Nanobody variants against an ArsR family regulator

The target is an ArsR family transcriptional regulator from Hyphomicrobiales.

Target sequence: MSSLTEDFAKDRRLVILRLLSEVPATNYSLSASMLTKAVSRMRHAVYDDTIAADIVMLEQHGLVRREEEPHNGKTLVFATLTRLGLDVANGRPHPIVDQPSPKF

Starting nanobody sequence: EVQLLESGGGEVQPGGSLRLSCAASGFTLSDYYISWYRQAPGKQREWVSIINPELPDGYAESVKGRFTISRDNAKNTLYLQMSSLRAEDTAVYYCARGGSQYTFMFEERLKYWGQGTLVTVKP

The predicted pose of the binder on its target:
Amino acid sequence: MSSLTEDFAKDRRLVILRLLSEVPATNYSLSASMLTKAVSRMRHAVYDDTIAADIVMLEQHGLVRREEEPHNGKTLVFATLTRLGLDVANGRPHPIVDQPSPKF
Amino acid sequence: EVQLLESGGGEVQPGGSLRLSCAASGFTLSDYYISWYRQAPGKQREWVSIINPELPDGYAESVKGRFTISRDNAKNTLYLQMSSLRAEDTAVYYCARGGSQYTFMFEERLKYWGQGTLVTVKP
């Protein structure tokens, strides 16, 4: 039985998958920092470590691929949508992601 | 060595059609995502379309419904079918390949570019 915290996390992961699905220009890929900013505009403020944990969880379930890239002494994290991740964003049930509402 | 060569540009009347080709060598085209970009005189280069091995084709909003990206694996060639052409479609068109299927893809991370083919849509 899901807790409210689990329900919020499942909704946030749906938002992440949908954001990725909307950016074919970058090969369906966004950085963790870009995802944090985009999610924060759509929800209450979310921290970078929360989004980083979501990316790890999504990767473990094959919904995204995760890459790290060094940049100016920091590590940038990128998430890239997989085919399964796209199917889930479009309504395929998945245990760690909320189901999307129908689009008109 | 990775190479991309565009062809098929030319002059066309508004409302007309052209098919651009991008011949790839040095890699198997179906294993990578490939993008079309264009650059009008005096403007910044802009993304047009992308094809990749697993995910749906993508299109810039300004060309959706008018342009279709495709490939012929036997010829290792990418195509951009352009229809309902408008004056604002006048540009040099480039195909470009990313470094990997999974790399975050700003334009500056596209490593391999063709020389471009000019499309002119007459006023």
């Amino acid at each position: 039985m899901s807790s409210l915290t689990e329900d919020f996390a499942k909704d946030r992961r749906l938002v992440i998958l949908r954001l990725l699905s909307e950016v074919p220009a970058t090969n369906y890929s966004l950085s963790a920092s870009m995802l944090t900013k985009a999610v924060s505009r759509m929800r209450h403020a979310v921290y970078d470590d929360t989004i980083a944990a979501d990316i790890v969880m999504l990767e473990q379930h094959g919904l995204v691929r995760r890459e790290e890239e060094p940049h100016n002494g920091k590590t940038l994290v990128f998430a890239t949508l997989t085919r399964l991740g796209l199917d889930v964003a479009n309504g395929r049930p998945h245990p760690i992601v909320d189901q999307p509402s129908p689009k008109f | 060595e990775v190479q991309l060569l565009e062809s098929g540009g030319g002059e066309v009347q508004p409302g007309g059609s052209l098919r651009l080709s991008c011949a790839a060598s040095g890699f198997t085209l179906s294993d990578y995502y490939i993008s079309w970009y264009r650059q009008a005189p005096g403007k910044q280069r802009e993304w047009v379309s992308i094809i990749n091995p697993e995910l749906p084709d993508g299109y810039a909003e300004s060309v959706k419904g008018r342009f279709t990206i495709s490939r012929d694996n036997a010829k290792n060639t990418l195509y951009l079918q352009m229809s309902s052409l408008r004056a604002e479609d006048t540009a040099v068109y480039y195909c470009a390949r990313g470094g990997s299927q999974y790399t975050f893809m700003f334009e500056e991370r596209l490593k391999y570019w063709g020389q471009g083919t000019l499309v002119t849509v007459k006023p």

All structures and binding outcomes described here are computed predictions, not measurements.

What do the binder replacements F104→E and M105→T do? They are predicted to weaken binding, so the start remains the working design. In its CDR3 loop, F104 lies against target T26, S29, L30, M34 and F78, and M105 against target T26 and N27. The variant cannot be placed reliably, but burying a charge in this partly oily patch is plausibly costly.

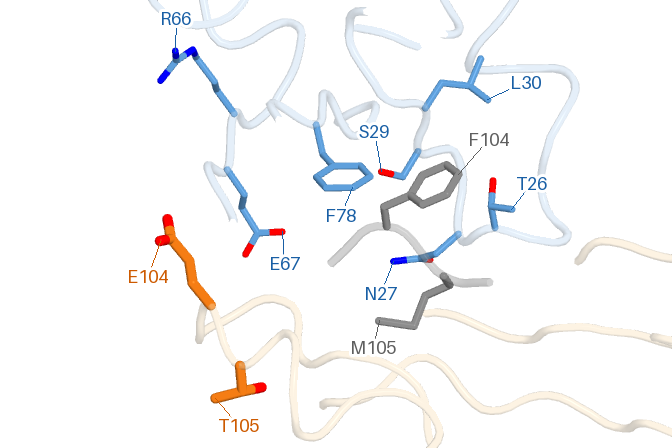
F104→E and M105→T are laid onto the earlier pose, with old side chains gray, new ones orange, and target residues including T26, L30 and F78 blue. Throughout, dashed lines are the polar contacts of just the one model drawn; some don't hold up in repeat predictions, and the text doesn't count them.

How does the binder fare with M105→H and R109→W? The pair is predicted to be harmful and is dropped. Histidine replaces the flexible methionine beside target T26 and N27, and tryptophan cannot form the salt bridge that R109 makes with target E69. The new contacts are uncertain, and either change could be responsible.

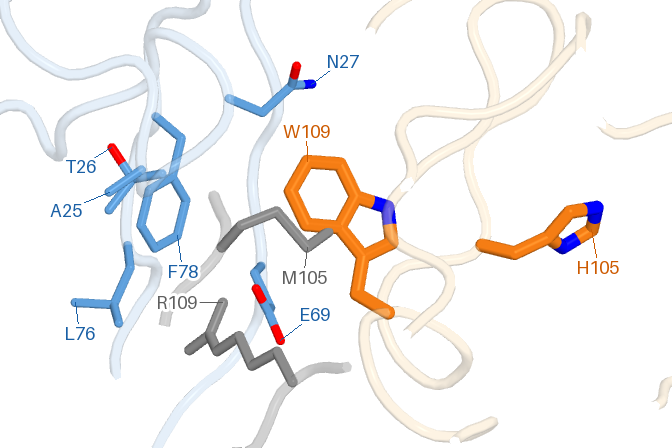
M105→H and R109→W are laid onto the earlier pose near target T26, N27 and E69.

What follows from Q101→R with F104→N? Weaker binding is predicted, and neither is kept. Binder Q101 only grazes target N27, whereas F104 covers a broad patch. Losing the ring seems the likelier cause, although the variant has no dependable pose to confirm it.

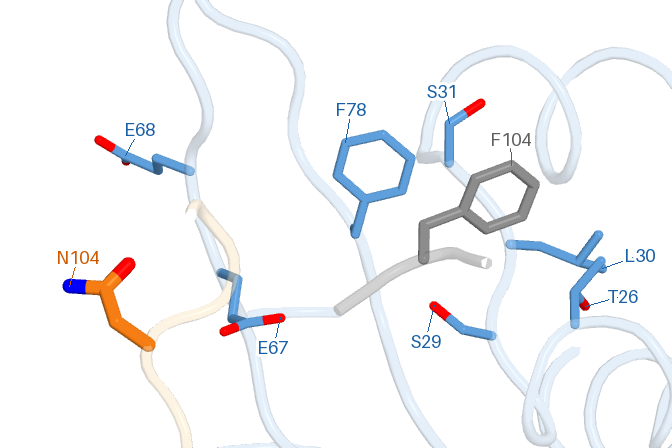
F104→N is laid onto the earlier pose near target T26, L30 and F78.

What if G58→Y accompanies F104→V? This variant is predicted to weaken binding and is set aside. Its placement is unclear. Valine is hydrophobic but may be too short to span the patch under F104, while tyrosine adds bulk in CDR2, where G58 just brushes target P24.

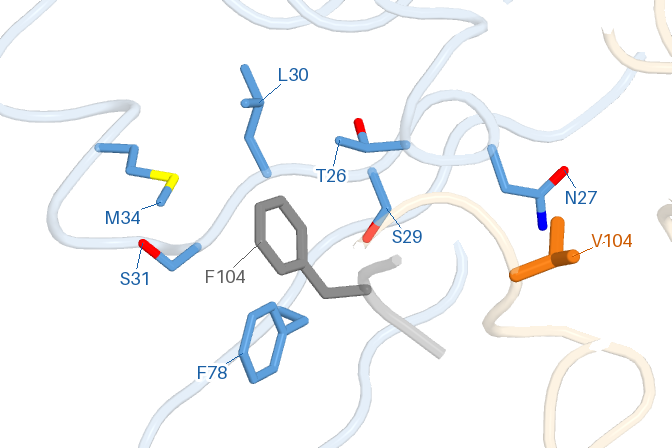
F104→V is laid onto the earlier pose near target L30, M34 and F78.

How do I50→H and T103→K affect the binder? They are predicted to be harmful, so the working design stands. Binder I50 rests against target P24 and N27, and T103 hardly reaches target S29 and E67. The new contacts are unresolved, though a polar ring may fit poorly where isoleucine sits.

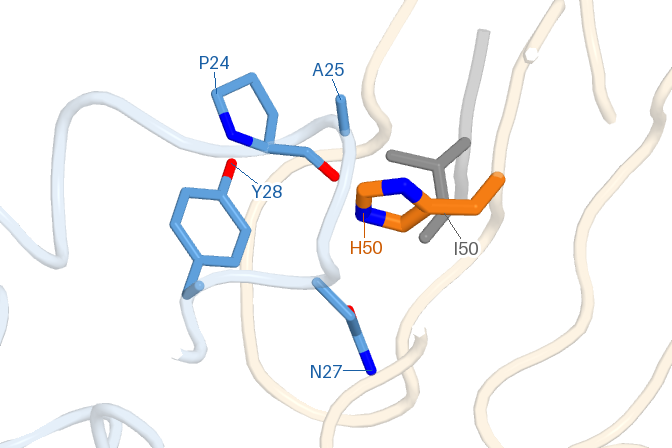
I50→H is shown with target P24, A25, N27 and Y28.

What comes of L55→Y with Y102→Q? Binding is predicted to weaken, and both are discarded. Binder L55 nestles against target Y28 and L86, while Y102 leans on target R65. No trustworthy pose emerges, so crowding by the larger side chain at 55 is only a possibility.

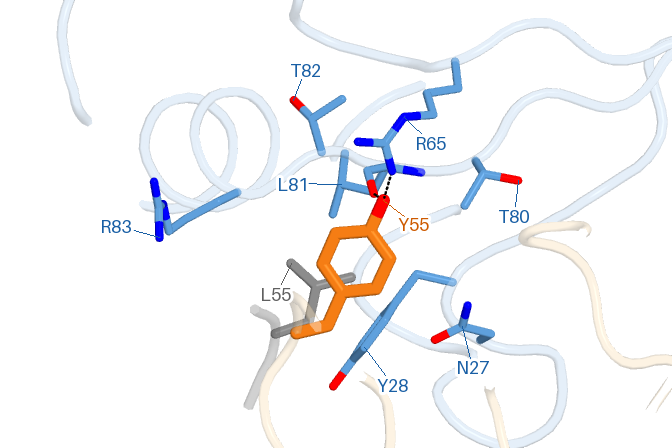
L55→Y is shown with target Y28, L81 and R83.

What happens with two serines, N52→S and T103→S? The predicted effect is harmful, and the variant is left behind. Binder N52 hydrogen bonds to target N27, while T103 makes little contact. Serine at 52 may be too short to keep that bond, but the variant's position is too uncertain to tell.

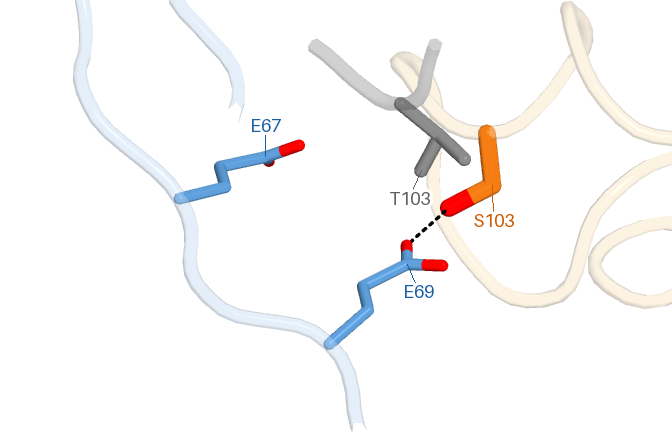
T103→S is shown with target E67 and E69.

And what happens with Y102→S and T103→S? This pair is predicted to strengthen binding greatly and gives the new working design. Binder position 102 gives up its contact with target R65 and only skims E67. S103, however, engages where threonine scarcely does: it makes backbone hydrogen bonds with target N27 and E67, forms further hydrogen bonds to R65 and E67, and touches T80.

The neighbouring binder residues shift too. M105 gains a backbone-to-backbone hydrogen bond with target T26, F106 reaches target F78, and F104 trades target T26, S29 and L30 for E67. Smaller side chains may let CDR3 settle against the target's strands, though neither replacement is tested alone.

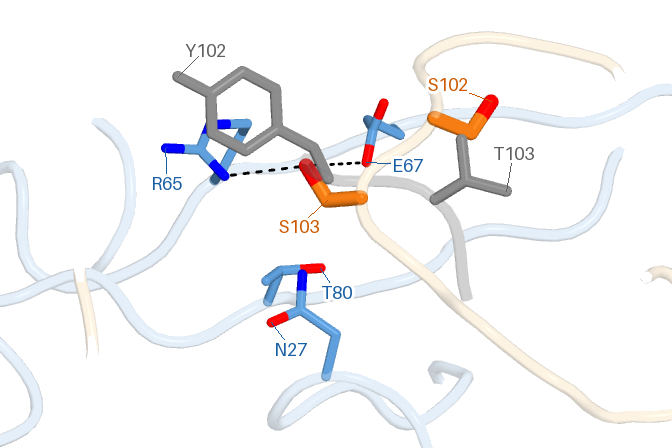
Y102→S and T103→S are shown with target N27, R65, E67 and T80.

What is the effect of Y33→S together with S102→Y? It is predicted to be helpful, and this variant becomes the working design, retaining S103. In CDR1, a ring resting on target N27 gives way to a small hydroxyl group that hydrogen bonds to it, a natural match for an amide. The restored Y102 again meets target R65, and binder I50 gains contact with target P24.

Binder S103 loses its bond to target R65, its backbone bond to E67 and its contact with T80, but the gains apparently outweigh this. With tyrosine back, serine at 102 is evidently unnecessary for the predicted advance over the start.

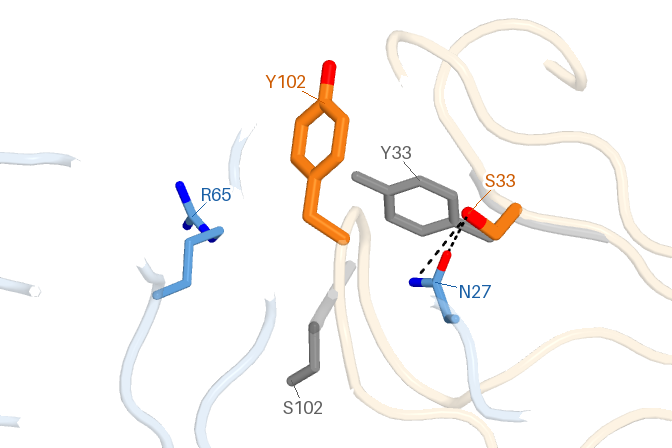
Y33→S and S102→Y are shown near target N27 and R65, with the old binder laid onto the new pose.

Where do Q101→S and F104→Q lead? They are predicted to be harmless but bring no gain, and are not adopted. Binder position 101 has no lasting contact in either form. F104 now lies against target E67, E69 and F78. Glutamine keeps the F78 contact and makes a hydrogen bond to E69 and a backbone one to E67, perhaps offsetting the lost bond between binder S103 and target E67. In this arrangement, position 104 need not be aromatic.

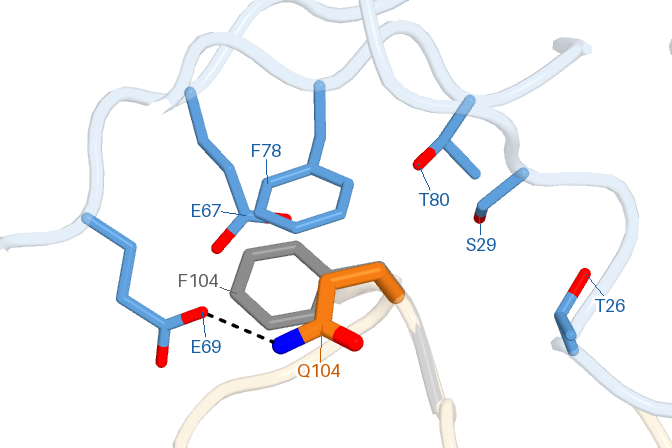
F104→Q is shown with target E67, E69 and F78.

How does the binder respond to L55→T and S100→F? Predicted binding weakens sharply, and the pair is rejected. L55 sits among target Y28, L81, R83 and L86, while S100 merely grazes target E67. The variant has no reliable pose. Threonine may fill the largely hydrophobic site poorly, or phenylalanine may disturb CDR3.

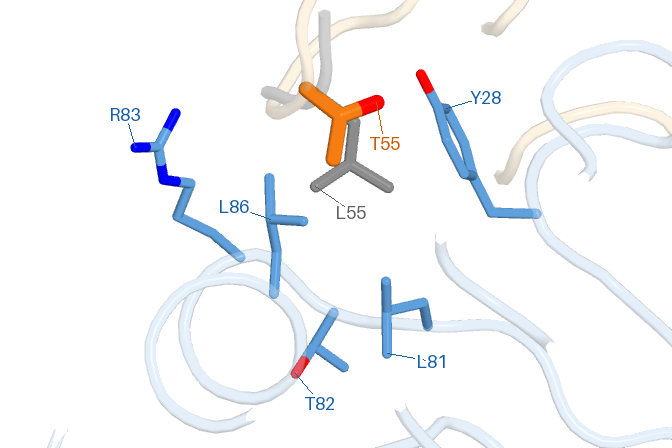
L55→T is laid onto the earlier pose near target Y28, L81, R83 and L86.

What about P56→I with S100→R? These are predicted to be very harmful and are not kept. Binder P56 makes a backbone hydrogen bond with target Y28 and touches L86, and its rigid ring may help shape CDR2. With the new contacts unknown, the long, charged arginine at the lightly engaged position 100 could also be to blame.

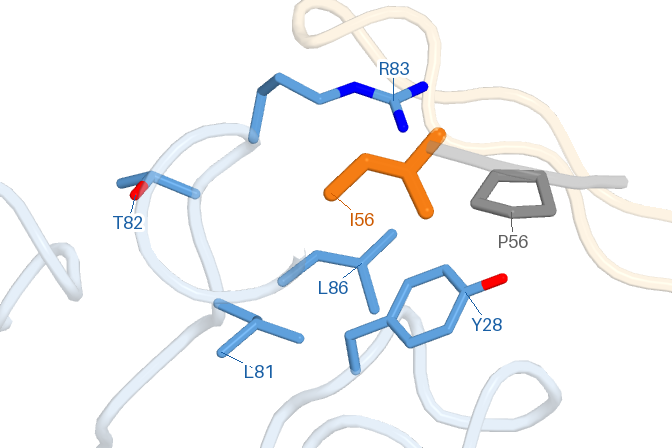
P56→I is shown with target Y28, R83 and L86.

What do L55→D and M105→H bring? A large weakening is predicted, so the working design stays. Aspartate would put a charge beside target Y28, L81 and L86, and histidine changes the residue whose backbone pairs with target T26. Either could hurt, and the variant cannot be positioned well enough to say more.

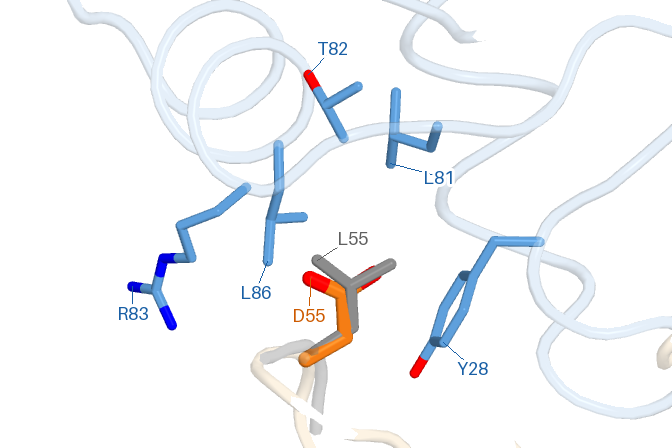
L55→D is laid onto the earlier pose near target Y28, L81 and L86.

How do P56→Y and S103→R turn out? They are predicted to weaken binding greatly and are dropped. Binder Y56 keeps proline's contacts with target Y28 and L86. R103 forms a salt bridge and a backbone bond with target E67, but lacks serine's backbone bond to N27. Binder E54 gains bonds to target R65 and R83, while F104 leaves target E67 and M105 loses its backbone pairing with target T26. The added salt bridges may not compensate for a looser hold on the target's T26 and N27 loop.

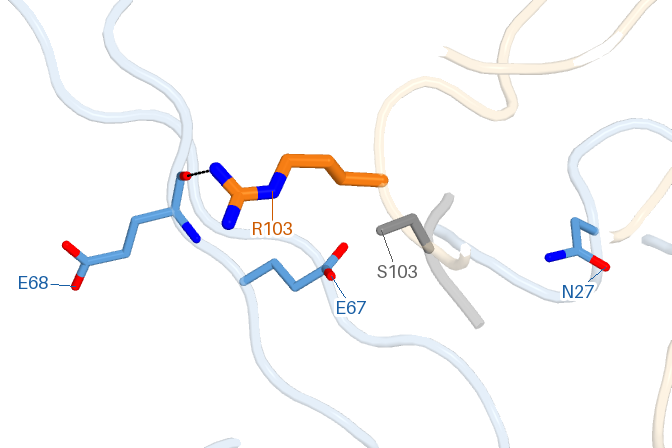
S103→R is shown with target N27, E67 and E68.

What results from S100→T and Y102→W? The variant is predicted to be harmful and goes no further. Binder position 100 still only brushes target E67. Tryptophan keeps tyrosine's contact with target R65 and adds a backbone bond to T80. Meanwhile, binder S103 loses its bond to target E67, and F104 moves from target E67 and E69 to T26. The larger ring may displace the loop.

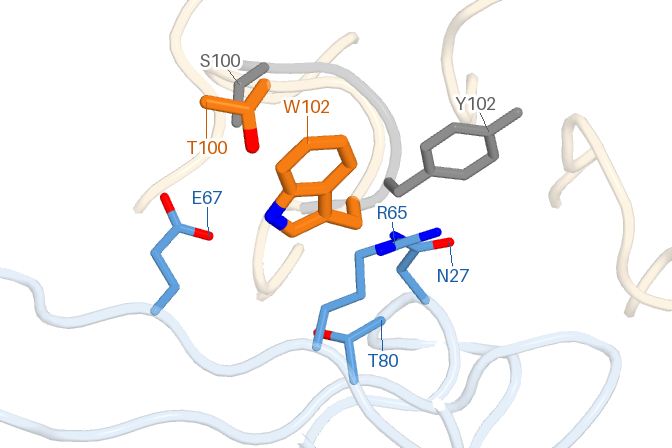
S100→T and Y102→W are shown with target R65, E67 and T80.

What do two positive charges, Y102→R and S103→K, do? Predicted binding stays about level, and the working design is unchanged. Binder R102 leaves target R65 and barely reaches E67 and E68, and F104 loses target E69. K103 keeps the backbone bond to target N27, bonds to E67 through the backbone instead, and lies along R65, E67 and T80, which may balance those losses.

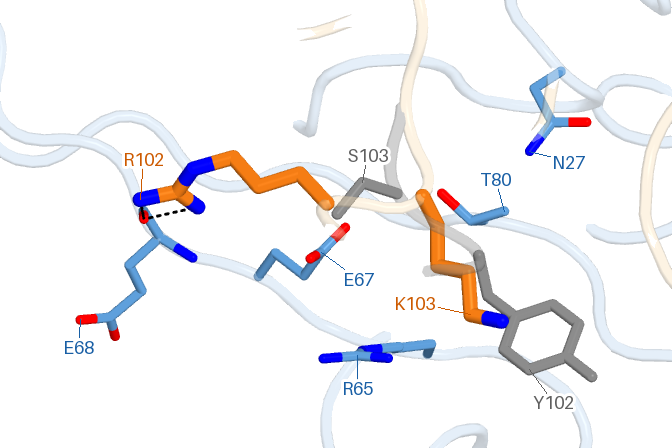
Y102→R and S103→K are shown with target N27, R65, E67 and T80.

How does the binder fare with Y102→F and F106→A? The pair is predicted to be harmless, with no advantage, and is not carried forward. F102 stays on target R65 and adds a backbone bond to T80. Binder F106 covers target T26, S29, M34 and F78, whereas alanine scarcely reaches T26. F104 moves onto target T26, S29 and L30, possibly standing in for the missing ring. The same S103 and F104 contacts with target E67 and E69 vanish as in the W102 variant, so those losses alone do not explain that result.

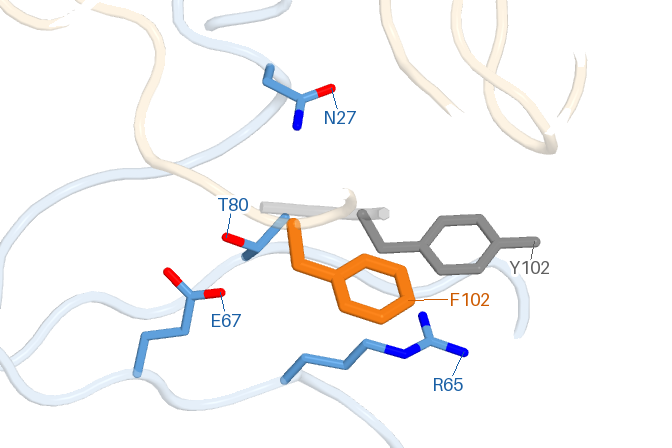
Y102→F is shown with target R65, E67 and T80.

The best design overall carries Y33→S and T103→S. It is predicted to bind far more strongly than the start, with moderate confidence in the modelled interface.

Final nanobody sequence: EVQLLESGGGEVQPGGSLRLSCAASGFTLSDYSISWYRQAPGKQREWVSIINPELPDGYAESVKGRFTISRDNAKNTLYLQMSSLRAEDTAVYYCARGGSQYSFMFEERLKYWGQGTLVTVKP

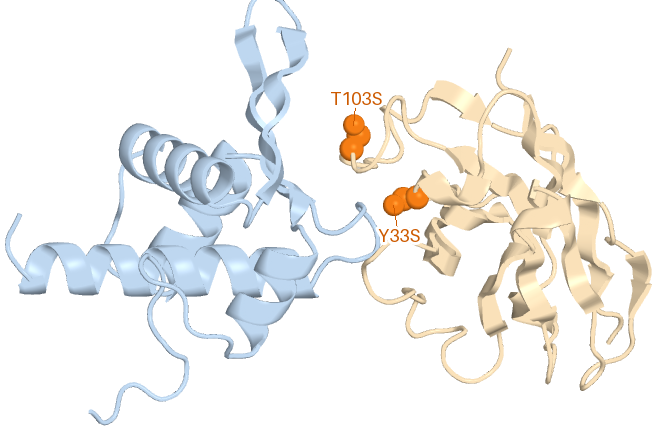
The whole final complex is shown with the target pale blue, the binder pale orange, and the side chains of Y33→S and T103→S as orange spheres.

The predictions favor a binder that holds the target loop from P24 to Y28 closely. Small polar side chains suit binder positions 33, 52 and 103, all of which hydrogen bond with target N27, in the case of S103 through the backbone. Binder W47 and I50 supply hydrophobic cover around target P24, and M105 pairs its backbone with target T26. Leucine at 55 and proline at 56 suit the oily site around target Y28 and L86, while a positive R109 complements target E69.

Other parts of CDR3 appear more adaptable. Binder position 102 accepts several side chains, lysine is tolerated at 103, and either F104 or F106 can lose its ring in the variants where the other still covers the patch around target S29. The predictions argue against polar or bulky replacements for L55, against replacing I50, N52, P56, M105 or R109, and against enlarging S100, although each warning rests on paired changes. They also caution against adding salt bridges at the expense of backbone hydrogen bonds to target T26 and N27.